# Nanobody substitutions against a DUF2513 domain-containing protein

The nanobody covers a surface of strands and loops, bordered by a helix, on a DUF2513 domain-containing protein from Betaproteobacteria. Acidic side chains lie there alongside hydrophobic ones. All structures and binding effects here are predicted by computation, not measured in a laboratory.

Target sequence: MTRDMDLVREILLAIDGHERGYAPQQMKFEGFTDEQIGYHVYILGQAGLLEVADASSIDGSSPKAIPINLTWAGHEFLANAREQSHWLQAKKLMKGAGEGSFQIWQSVLTKVVMNSLGL

Starting nanobody: QVQLQESGGGLVQPGGSLRLSCAASGRTISDYDASWFRQAPGKEREFVATAVVKYGRTFYADSVQGRFTVSRDNAKNTVYLQMNSLKPEDTAVYYCAISQELGPGRFLKYWGQGTQVTVSS

A model of the two together, with the target as the first chain:
Amino acid sequence: MTRDMDLVREILLAIDGHERGYAPQQMKFEGFTDEQIGYHVYILGQAGLLEVADASSIDGSSPKAIPINLTWAGHEFLANAREQSHWLQAKKLMKGAGEGSFQIWQSVLTKVVMNSLGL
Amino acid sequence: QVQLQESGGGLVQPGGSLRLSCAASGRTISDYDASWFRQAPGKEREFVATAVVKYGRTFYADSVQGRFTVSRDNAKNTVYLQMNSLKPEDTAVYYCAISQELGPGRFLKYWGQGTQVTVSS
């Protein structure tokens, strides 16, 4: 299963936008399956962007986790990824949502935001 | 050596209730997240419920929310799943599991042997 940075962003936005600091009990995103969402929550936990609880089974087709809350690092990433125009510019530079390392994504997003501020 | 033994399964009519138990040995469950999974014939094993130790929170699959309750009794080293308003779709082998976070998003997990729940008239 390919890491989709559009889904990464949608998950972080949904949790950030929740009226409480804990994640919403359920998340659905048009064009993404529950398996994709569960897998992306799992790897976001590995990346340290979310606190998560394990929900993986031995017979499941993908690792799965439940989101608990954004970490400090999760908020920091989202701060640079929130604005749609910045996101679309970064995605164009990365040649799509399924390409590039996370470190490169962070660097590109930082550059896009700094340019928008005239820095 | 960690061992988990489920019990309390059986045959029940739609709308009925069952309480599953999971007795642990070799580890103290108070230090672990405790979860329930289920597997229907020909399907993948799916998440049902978890009690997260660190945050004192419980989480449920959409299909069981409001009907099932996960709990624990640390003195008995036992995890429970109270299942109410049972439906034929709840028919499965139910497994308990305990897990410990080793690092960000990395878990060590131990599984029980399973107990059969059958919901049918």
């Amino acid at each position: 299963m390919t890491r989709d940075m559009d889904l990464v962003r949608e998950i972080l936005l949904a949790i950030d936008g929740h009226e409480r600091g804990y994640a919403p009990q359920q998340m659905k995103f048009e064009g993404f399956t529950d398996e994709q969402i569960g897998y992306h929550v799992y790897i976001l936990g590995q990346a340290g962007l979310l606190e998560v609880a394990d929900a993986s089974s031995i017979d499941g087709s993908s690792p799965k986790a439940i989101p608990i809350n954004l970490t400090w690092a999760g908020h920091e990433f989202l701060a640079n990824a929130r604005e749609q125009s910045h996101w679309l510019q970064a995605k164009k530079l990365m040649k799509g949502a399924g390409e590039g390392s996370f470190q490169i994504w962070q660097s590109v997003l930082t550059k896009v935001v700094m340019n928008s501020l005239g820095l | 050596q960690v061992q988990l033994q489920e019990s309390g399964g059986g045959l029940v009519q739609p709308g009925g209730s069952l309480r599953l138990s999971c007795a642990a040995s070799g580890r103290t469950i108070s230090d672990y997240d405790a979860s329930w999974f289920r597997q229907a014939p020909g399907k993948e094993r799916e998440f049902v419920a978890t009690a997260v130790v660190k945050y004192g929170r419980t989480f449920y699959a959409d299909s069981v929310q409001g009907r099932f309750t996960v709990s624990r009794d640390n003195a008995k080293n036992t995890v429970y799943l109270q299942m109410n308003s049972l439906k034929p779709e709840d028919t499965a082998v139910y497994y308990c599991a305990i897990s410990q976070e080793l690092g960000p998003g990395r878990f060590l997990k131990y599984w029980g042997q399973g107990t059969q729940v059958t919901v049918s008239s």

Numbering is sequential along each chain, without antibody conventions. At the start, nanobody framework residues F37, Q39, R45, F47 and W111 hold the target's A55–D59 loop. CDR2 reaches the target's Y22 and I66, and CDR3 lies along its E51–D54 strand. Each mutant is built on the current lead, initially the starting nanobody, and compared with it.

## Y55I + E101K

Y55I + E101K is predicted to be favorable for binding. In CDR2, Y55 has no steady contact, whereas I55 packs against the target's Y22 and I68. In CDR3, E101 sits near the like-charged target residue E51, and K101 turns that likely repulsion into a salt bridge. Either substitution could help, and both pass into the current lead.

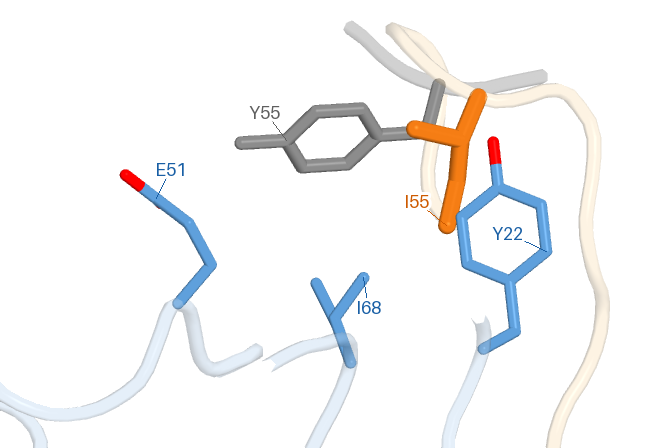
Y55I near target Y22, E51 and I68, with the old side chain gray, the new one orange and target residues blue. The close-ups each come from a single predicted structure, whose polar contacts are dashed; only those that persist from model to model count as bonds in the text.

## P104M + F107L

With P104M + F107L, the nanobody is expected to underperform the current lead. In CDR3, P104 grazes the target's helical G45 and Q46, while M104 finds no steady partner. F107 spans target V52, A53 and D54, but the smaller L107 reaches only D54. Framework D62 also loses its salt bridge to target K28. Reduced packing may explain the result, and the pair is dropped.

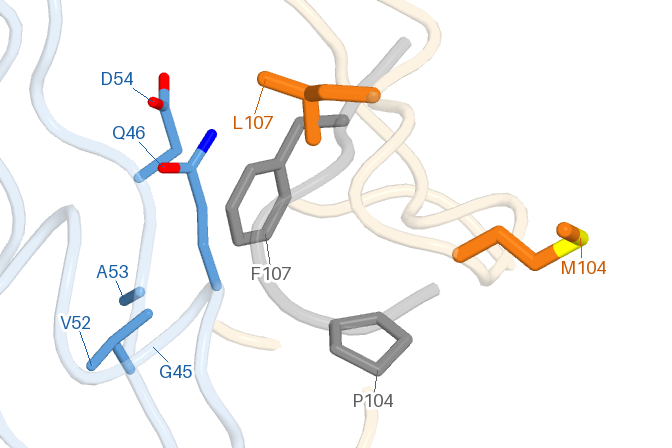
F107L and P104M beside target G45, Q46 and V52–D54.

## R57Y

R57Y seems to leave predicted affinity essentially intact. R57, in CDR2, packs on target Y22. Tyrosine keeps that contact, adds I68 and hydrogen-bonds to the backbone of target A23 and P67, although nanobody I55 loses I68. The contacts do not explain why the richer interface brings no clear gain, and R57 stays.

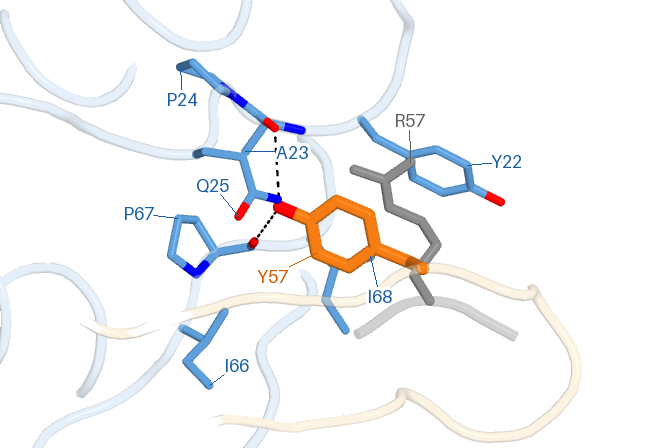
R57Y among target Y22, A23, P67 and I68.

## P104H + F107R

For the P104H + F107R mutant, computed affinity falls relative to the current lead. H104 gives up proline's light contact with the target helix. R107 packs on target D54 without forming a salt bridge, and loses phenylalanine's contacts with V52 and A53. The nanobody's D62 again separates from target K28. The losses resemble those of P104M + F107L, and neither substitution is kept.

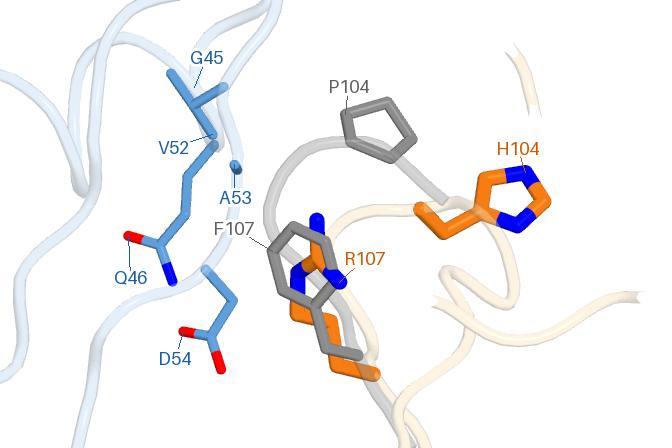
F107R and P104H near target G45, Q46 and V52–D54.

## G105K + K109N

G105K + K109N is strongly unfavorable in the prediction. In CDR3, K105 packs on target Q46, which glycine only brushes. K109 forms a salt bridge with target D54 and a hydrogen bond to the S56 backbone, whereas the shorter, neutral N109 only hydrogen-bonds to D54. Losing the charge pair is a plausible cause, though K105 may contribute. The lead is unchanged.

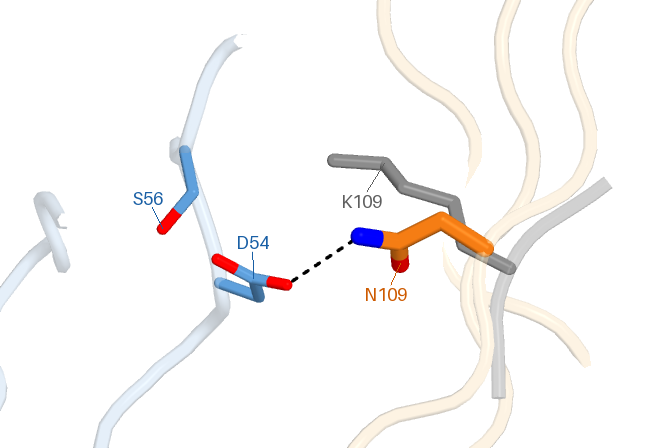
K109N with target D54 and S56.

## D33G + I55L

A nanobody carrying D33G + I55L is predicted to fall far short of the current lead. L55 packs on target Y22 and I68, as isoleucine does. In CDR1, glycine removes D33's faint contact with target A53. Neighboring Y32 engages target E51 and D54, while framework F37 and F47 both lose target A55, and F47 also loses I66. Glycine's flexibility may permit this rearrangement. The pair is discarded.

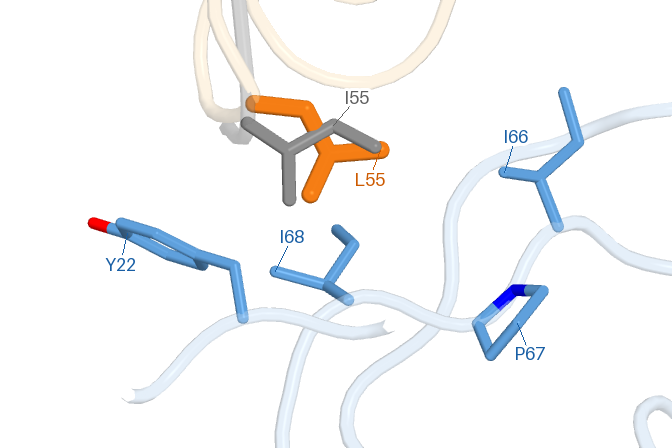
I55L near target Y22 and I66–I68, with the old binder laid onto the new pose.

## F59N + S99T

F59N + S99T appears to enhance modelled affinity. In CDR2, F59 only packs on target I66. Asparagine retains that contact and uses its amide to hydrogen-bond to the backbone and side chain of target Q25. In CDR3, T99 lightly touches target D54, where serine has no steady contact. Nanobody F107 exchanges target A53 for Y42, I55 loses I68, and K109 loses its bond to S56. The new polar contacts may outweigh these losses, and both substitutions join the lead.

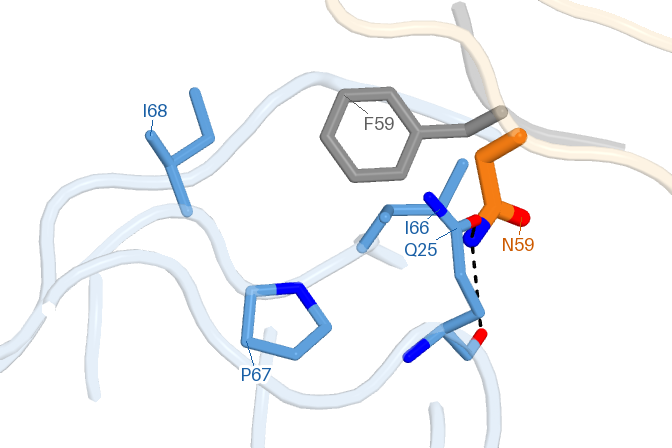
F59N beside target Q25 and I66–I68.

## R57F

For R57F, predicted affinity rises above that of the current lead. Phenylalanine gives up arginine's hydrogen bond to the target's A23 backbone but packs on both Y22 and I68. Nanobody V52 also meets I68, and the Y60 backbone bonds to target Q26.

A nonpolar ring plausibly suits this hydrophobic patch. Tyrosine reaches the same residues without a predicted gain, so its hydroxyl may carry a cost, or the earlier lead, with F59, may be a less suitable setting. R57F is carried forward.

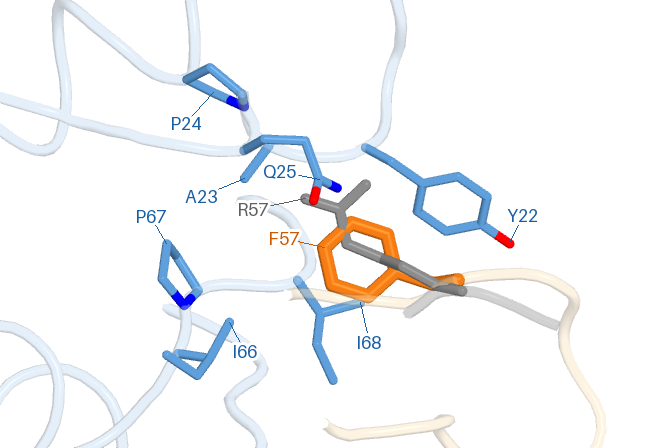
R57F among target Y22, A23 and I66–I68.

## F107L + K109S

F107L + K109S is computed to be highly unfavorable. In the lead, F107 packs on target Y42 and D54, and K109 pairs with the D54 carboxylate. The mutant cannot be placed reliably on the target, so its contacts are unknown. Removing the ring and the charge together may leave CDR3 poorly anchored. The lead stands.

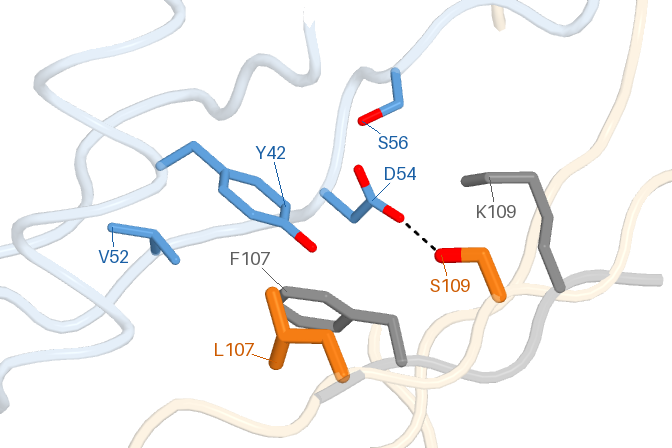
F107L and K109S with target Y42, V52, D54 and S56.

## F57R + N59F

With F57R + N59F, the nanobody is expected to bind less well than the current lead. These CDR2 reversions leave R57 on target Y22 without I68, and F59 on I66 without a bond to Q25. The backbone bonds from nanobody T58 and Y60 to target Q25 and Q26 also disappear. CDR2 seems less closely fitted to this loop, and the pair is rejected.

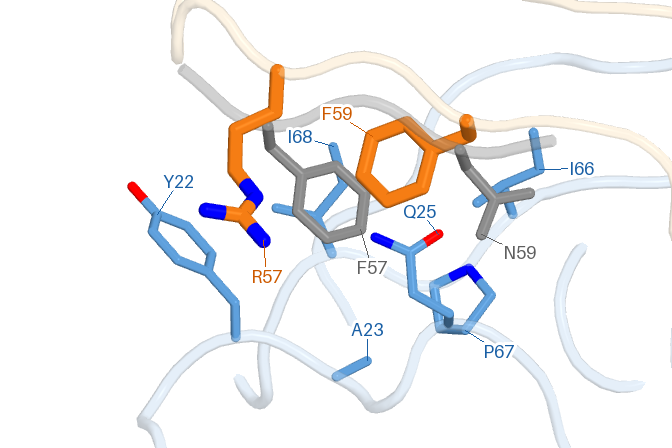
F57R and N59F near target Y22, Q25, I66 and I68.

## F107R + K109R

F107R + K109R seems to diminish predicted affinity sharply. No dependable binding orientation emerges, so nothing can be said about what replaces F107's packing on target Y42 and D54 or K109's salt bridge. Positive charge near D54 is apparently not enough. The lost ring, arginine's bulk or repulsion between the arginines could be responsible. Neither is retained.

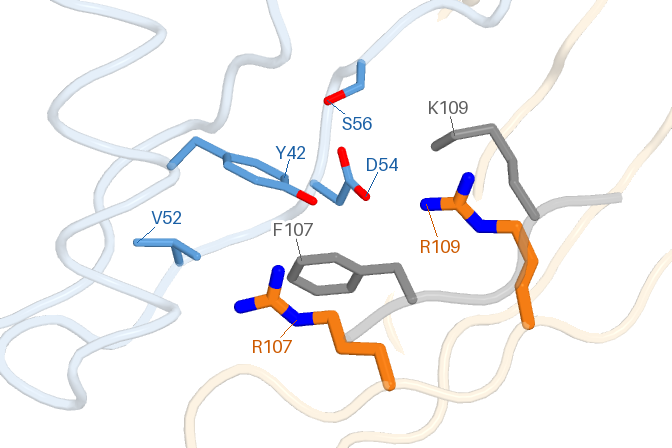
F107R and K109R with target Y42, V52, D54 and S56.

## N59Q + P104V

For N59Q + P104V, computed affinity falls steeply. The longer Q59 keeps asparagine's contacts with target Q25 and I66 and adds a backbone bond to P24, but nanobody Y60 loses its bond to Q26. V104, like proline, only skims the target around G45 and Q46. These modest differences do not explain so large a drop, though proline may help shape CDR3. The lead remains.

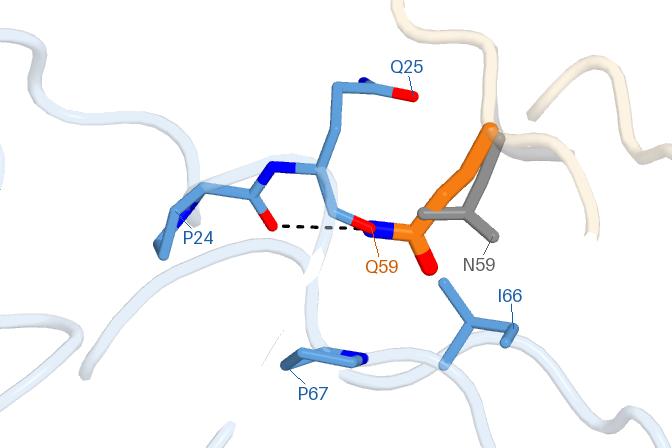
N59Q beside target P24, Q25, I66 and P67.

## N59F

N59F alone is unfavorable in the prediction. The ring packs on target Q25 and I66 but cannot make asparagine's hydrogen bond to the Q25 backbone, and nanobody Y60 again loses Q26. This isolates a contribution from N59, which stays. Since the glutamine mutant also loses the Y60 bond, small size may matter along with polarity.

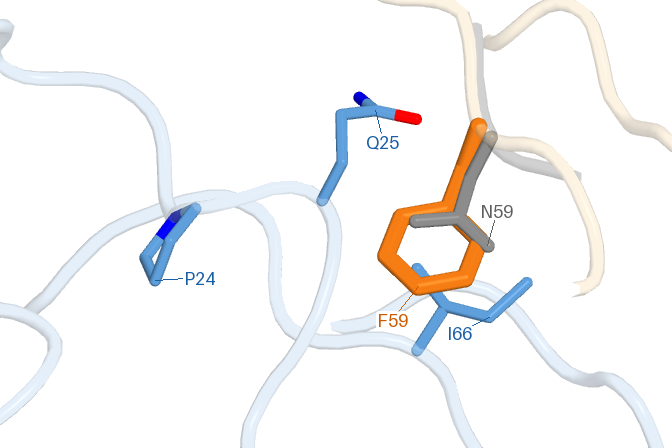
N59F against target P24, Q25 and I66.

## F57R + K101E

With F57R + K101E, the nanobody is predicted to trail the current lead by a wide margin. R57 bonds to the target's A23 backbone but loses the ring's packing on Y22 and I68. E101 replaces the salt bridge to target E51 with a like-charge encounter. The drop exceeds that for F57R + N59F, which suggests that the charge at 101 matters, without isolating it. Both reversions are dropped.

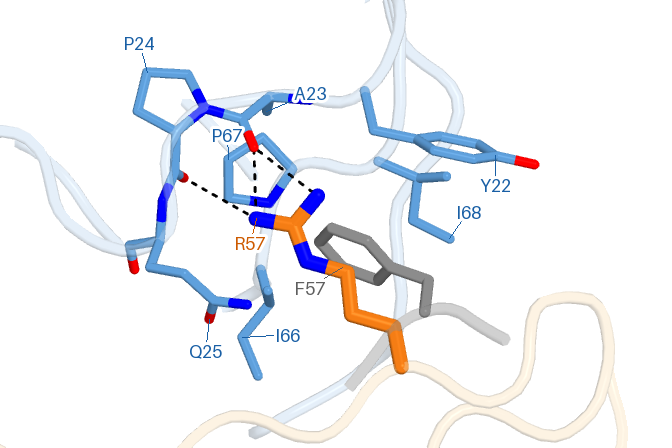
F57R near target Y22, A23 and I68.

## K109Y

K109Y appears to diminish modelled affinity greatly. Tyrosine packs on target D54 and hydrogen-bonds to it, but cannot reproduce lysine's salt bridge. The nanobody shifts: framework F37 leaves target A55–S57, while R45 and F47 form new backbone bonds to I58 and S57. This single substitution suggests that K109 helps set the position of the whole nanobody, and lysine is kept.

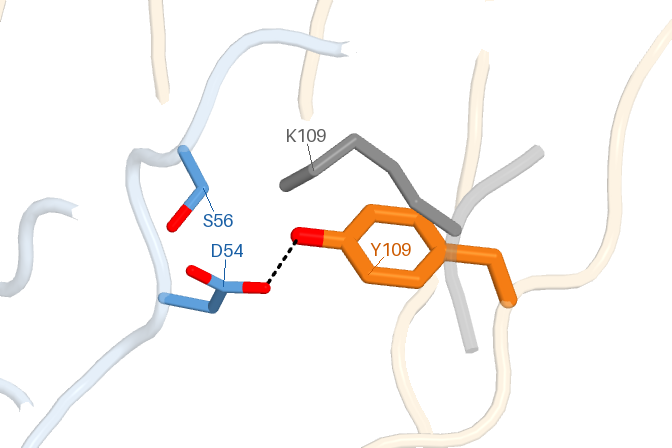
K109Y with target D54 and S56.

## T99D + F107L

For T99D + F107L, predicted affinity falls far below that of the current lead. D99 puts a negative charge near target D54, which threonine only grazes. L107 keeps D54 but loses phenylalanine's contact with target Y42. The nanobody shifts much as it does with K109Y, taking F37 off target A55–S57. Repulsion and lost packing may both contribute, and the pair is discarded.

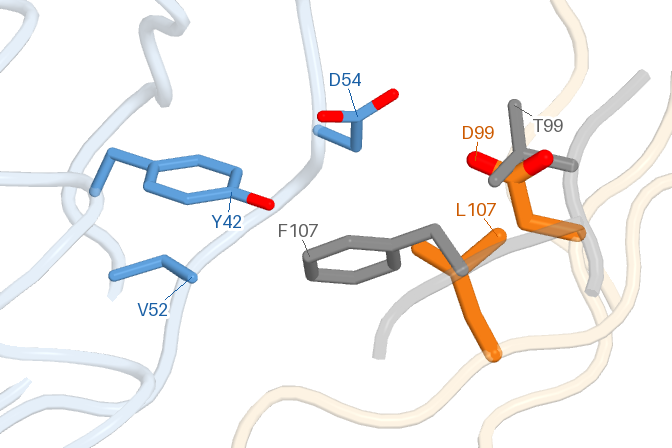
F107L and T99D near target Y42, V52 and D54.

## T58S + F107L

T58S + F107L is computed to be strongly unfavorable. In CDR2, S58 preserves threonine's backbone bond to target Q25. L107 again touches D54 without reaching target Y42, and framework R45 loses its packing on target S57. Because T58S is conservative and keeps its contact, the missing ring is the likelier cause, although F107L is never tested alone. The lead is unchanged.

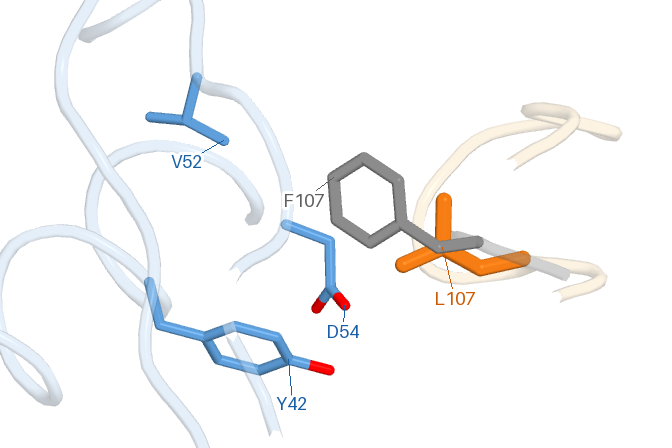
F107L beside target Y42, V52 and D54.

## I55L

With I55L, the nanobody is expected to track the current lead closely. Isoleucine packs on target Y22, while leucine only brushes Y22 and I68, perhaps a small matter with F57 covering both. This tolerance points toward D33G as the problem in D33G + I55L, although that mutant comes from an earlier lead. I55 stays.

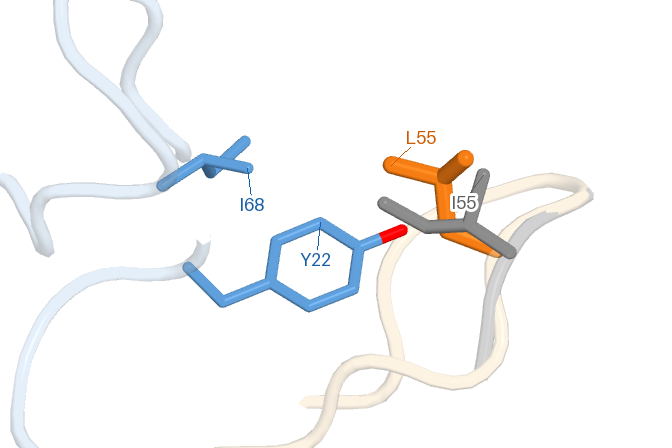
I55L near target Y22 and I68.

## What this target wants from a binder

The best design carries Y55I + R57F + F59N + S99T + E101K and is predicted to bind far better than the starting nanobody.

Final nanobody: QVQLQESGGGLVQPGGSLRLSCAASGRTISDYDASWFRQAPGKEREFVATAVVKIGFTNYADSVQGRFTVSRDNAKNTVYLQMNSLKPEDTAVYYCAITQKLGPGRFLKYWGQGTQVTVSS

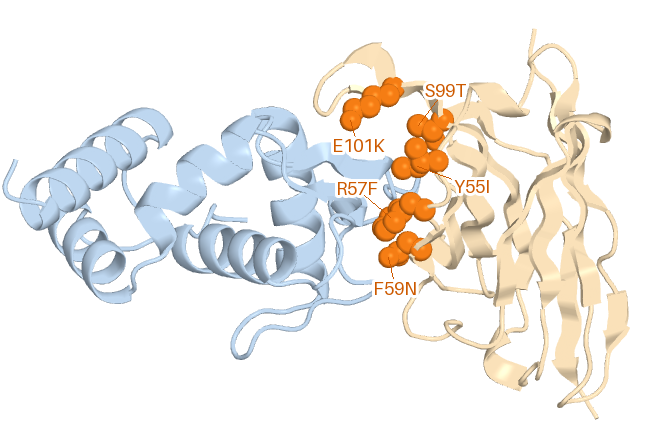
The final complex, with the target pale blue, the binder pale orange and side chains that differ from the start as orange spheres.

Along the target's acidic strand, the predictions favor lysines at nanobody positions 101 and 109, paired with target E51 and D54. They also favor an aromatic F107 lying across target Y42 and D54. Every mutant that replaces F107 or K109 is predicted to bind worse, with the clearest evidence coming from K109Y alone.

In CDR2, the predictions favor phenylalanine at 57 against target Y22 and I68, supported by an aliphatic residue at 55, where isoleucine and leucine fare alike in the final lead. At 59 they favor asparagine, whose short amide bonds to target Q25 while packing on I66. Framework F37, Q39, E44, R45, F47 and W111 hold the target's A55–S61 loop, but their side-chain preferences are untested.

The predictions argue against acidic residues at nanobody positions 99 and 101, a ring at 59 and neutral replacements at 109. Replacing D33, P104 or G105 also warrants caution, although these are only ever changed in pairs. Additional contacts do not by themselves ensure better predicted binding, as R57Y shows.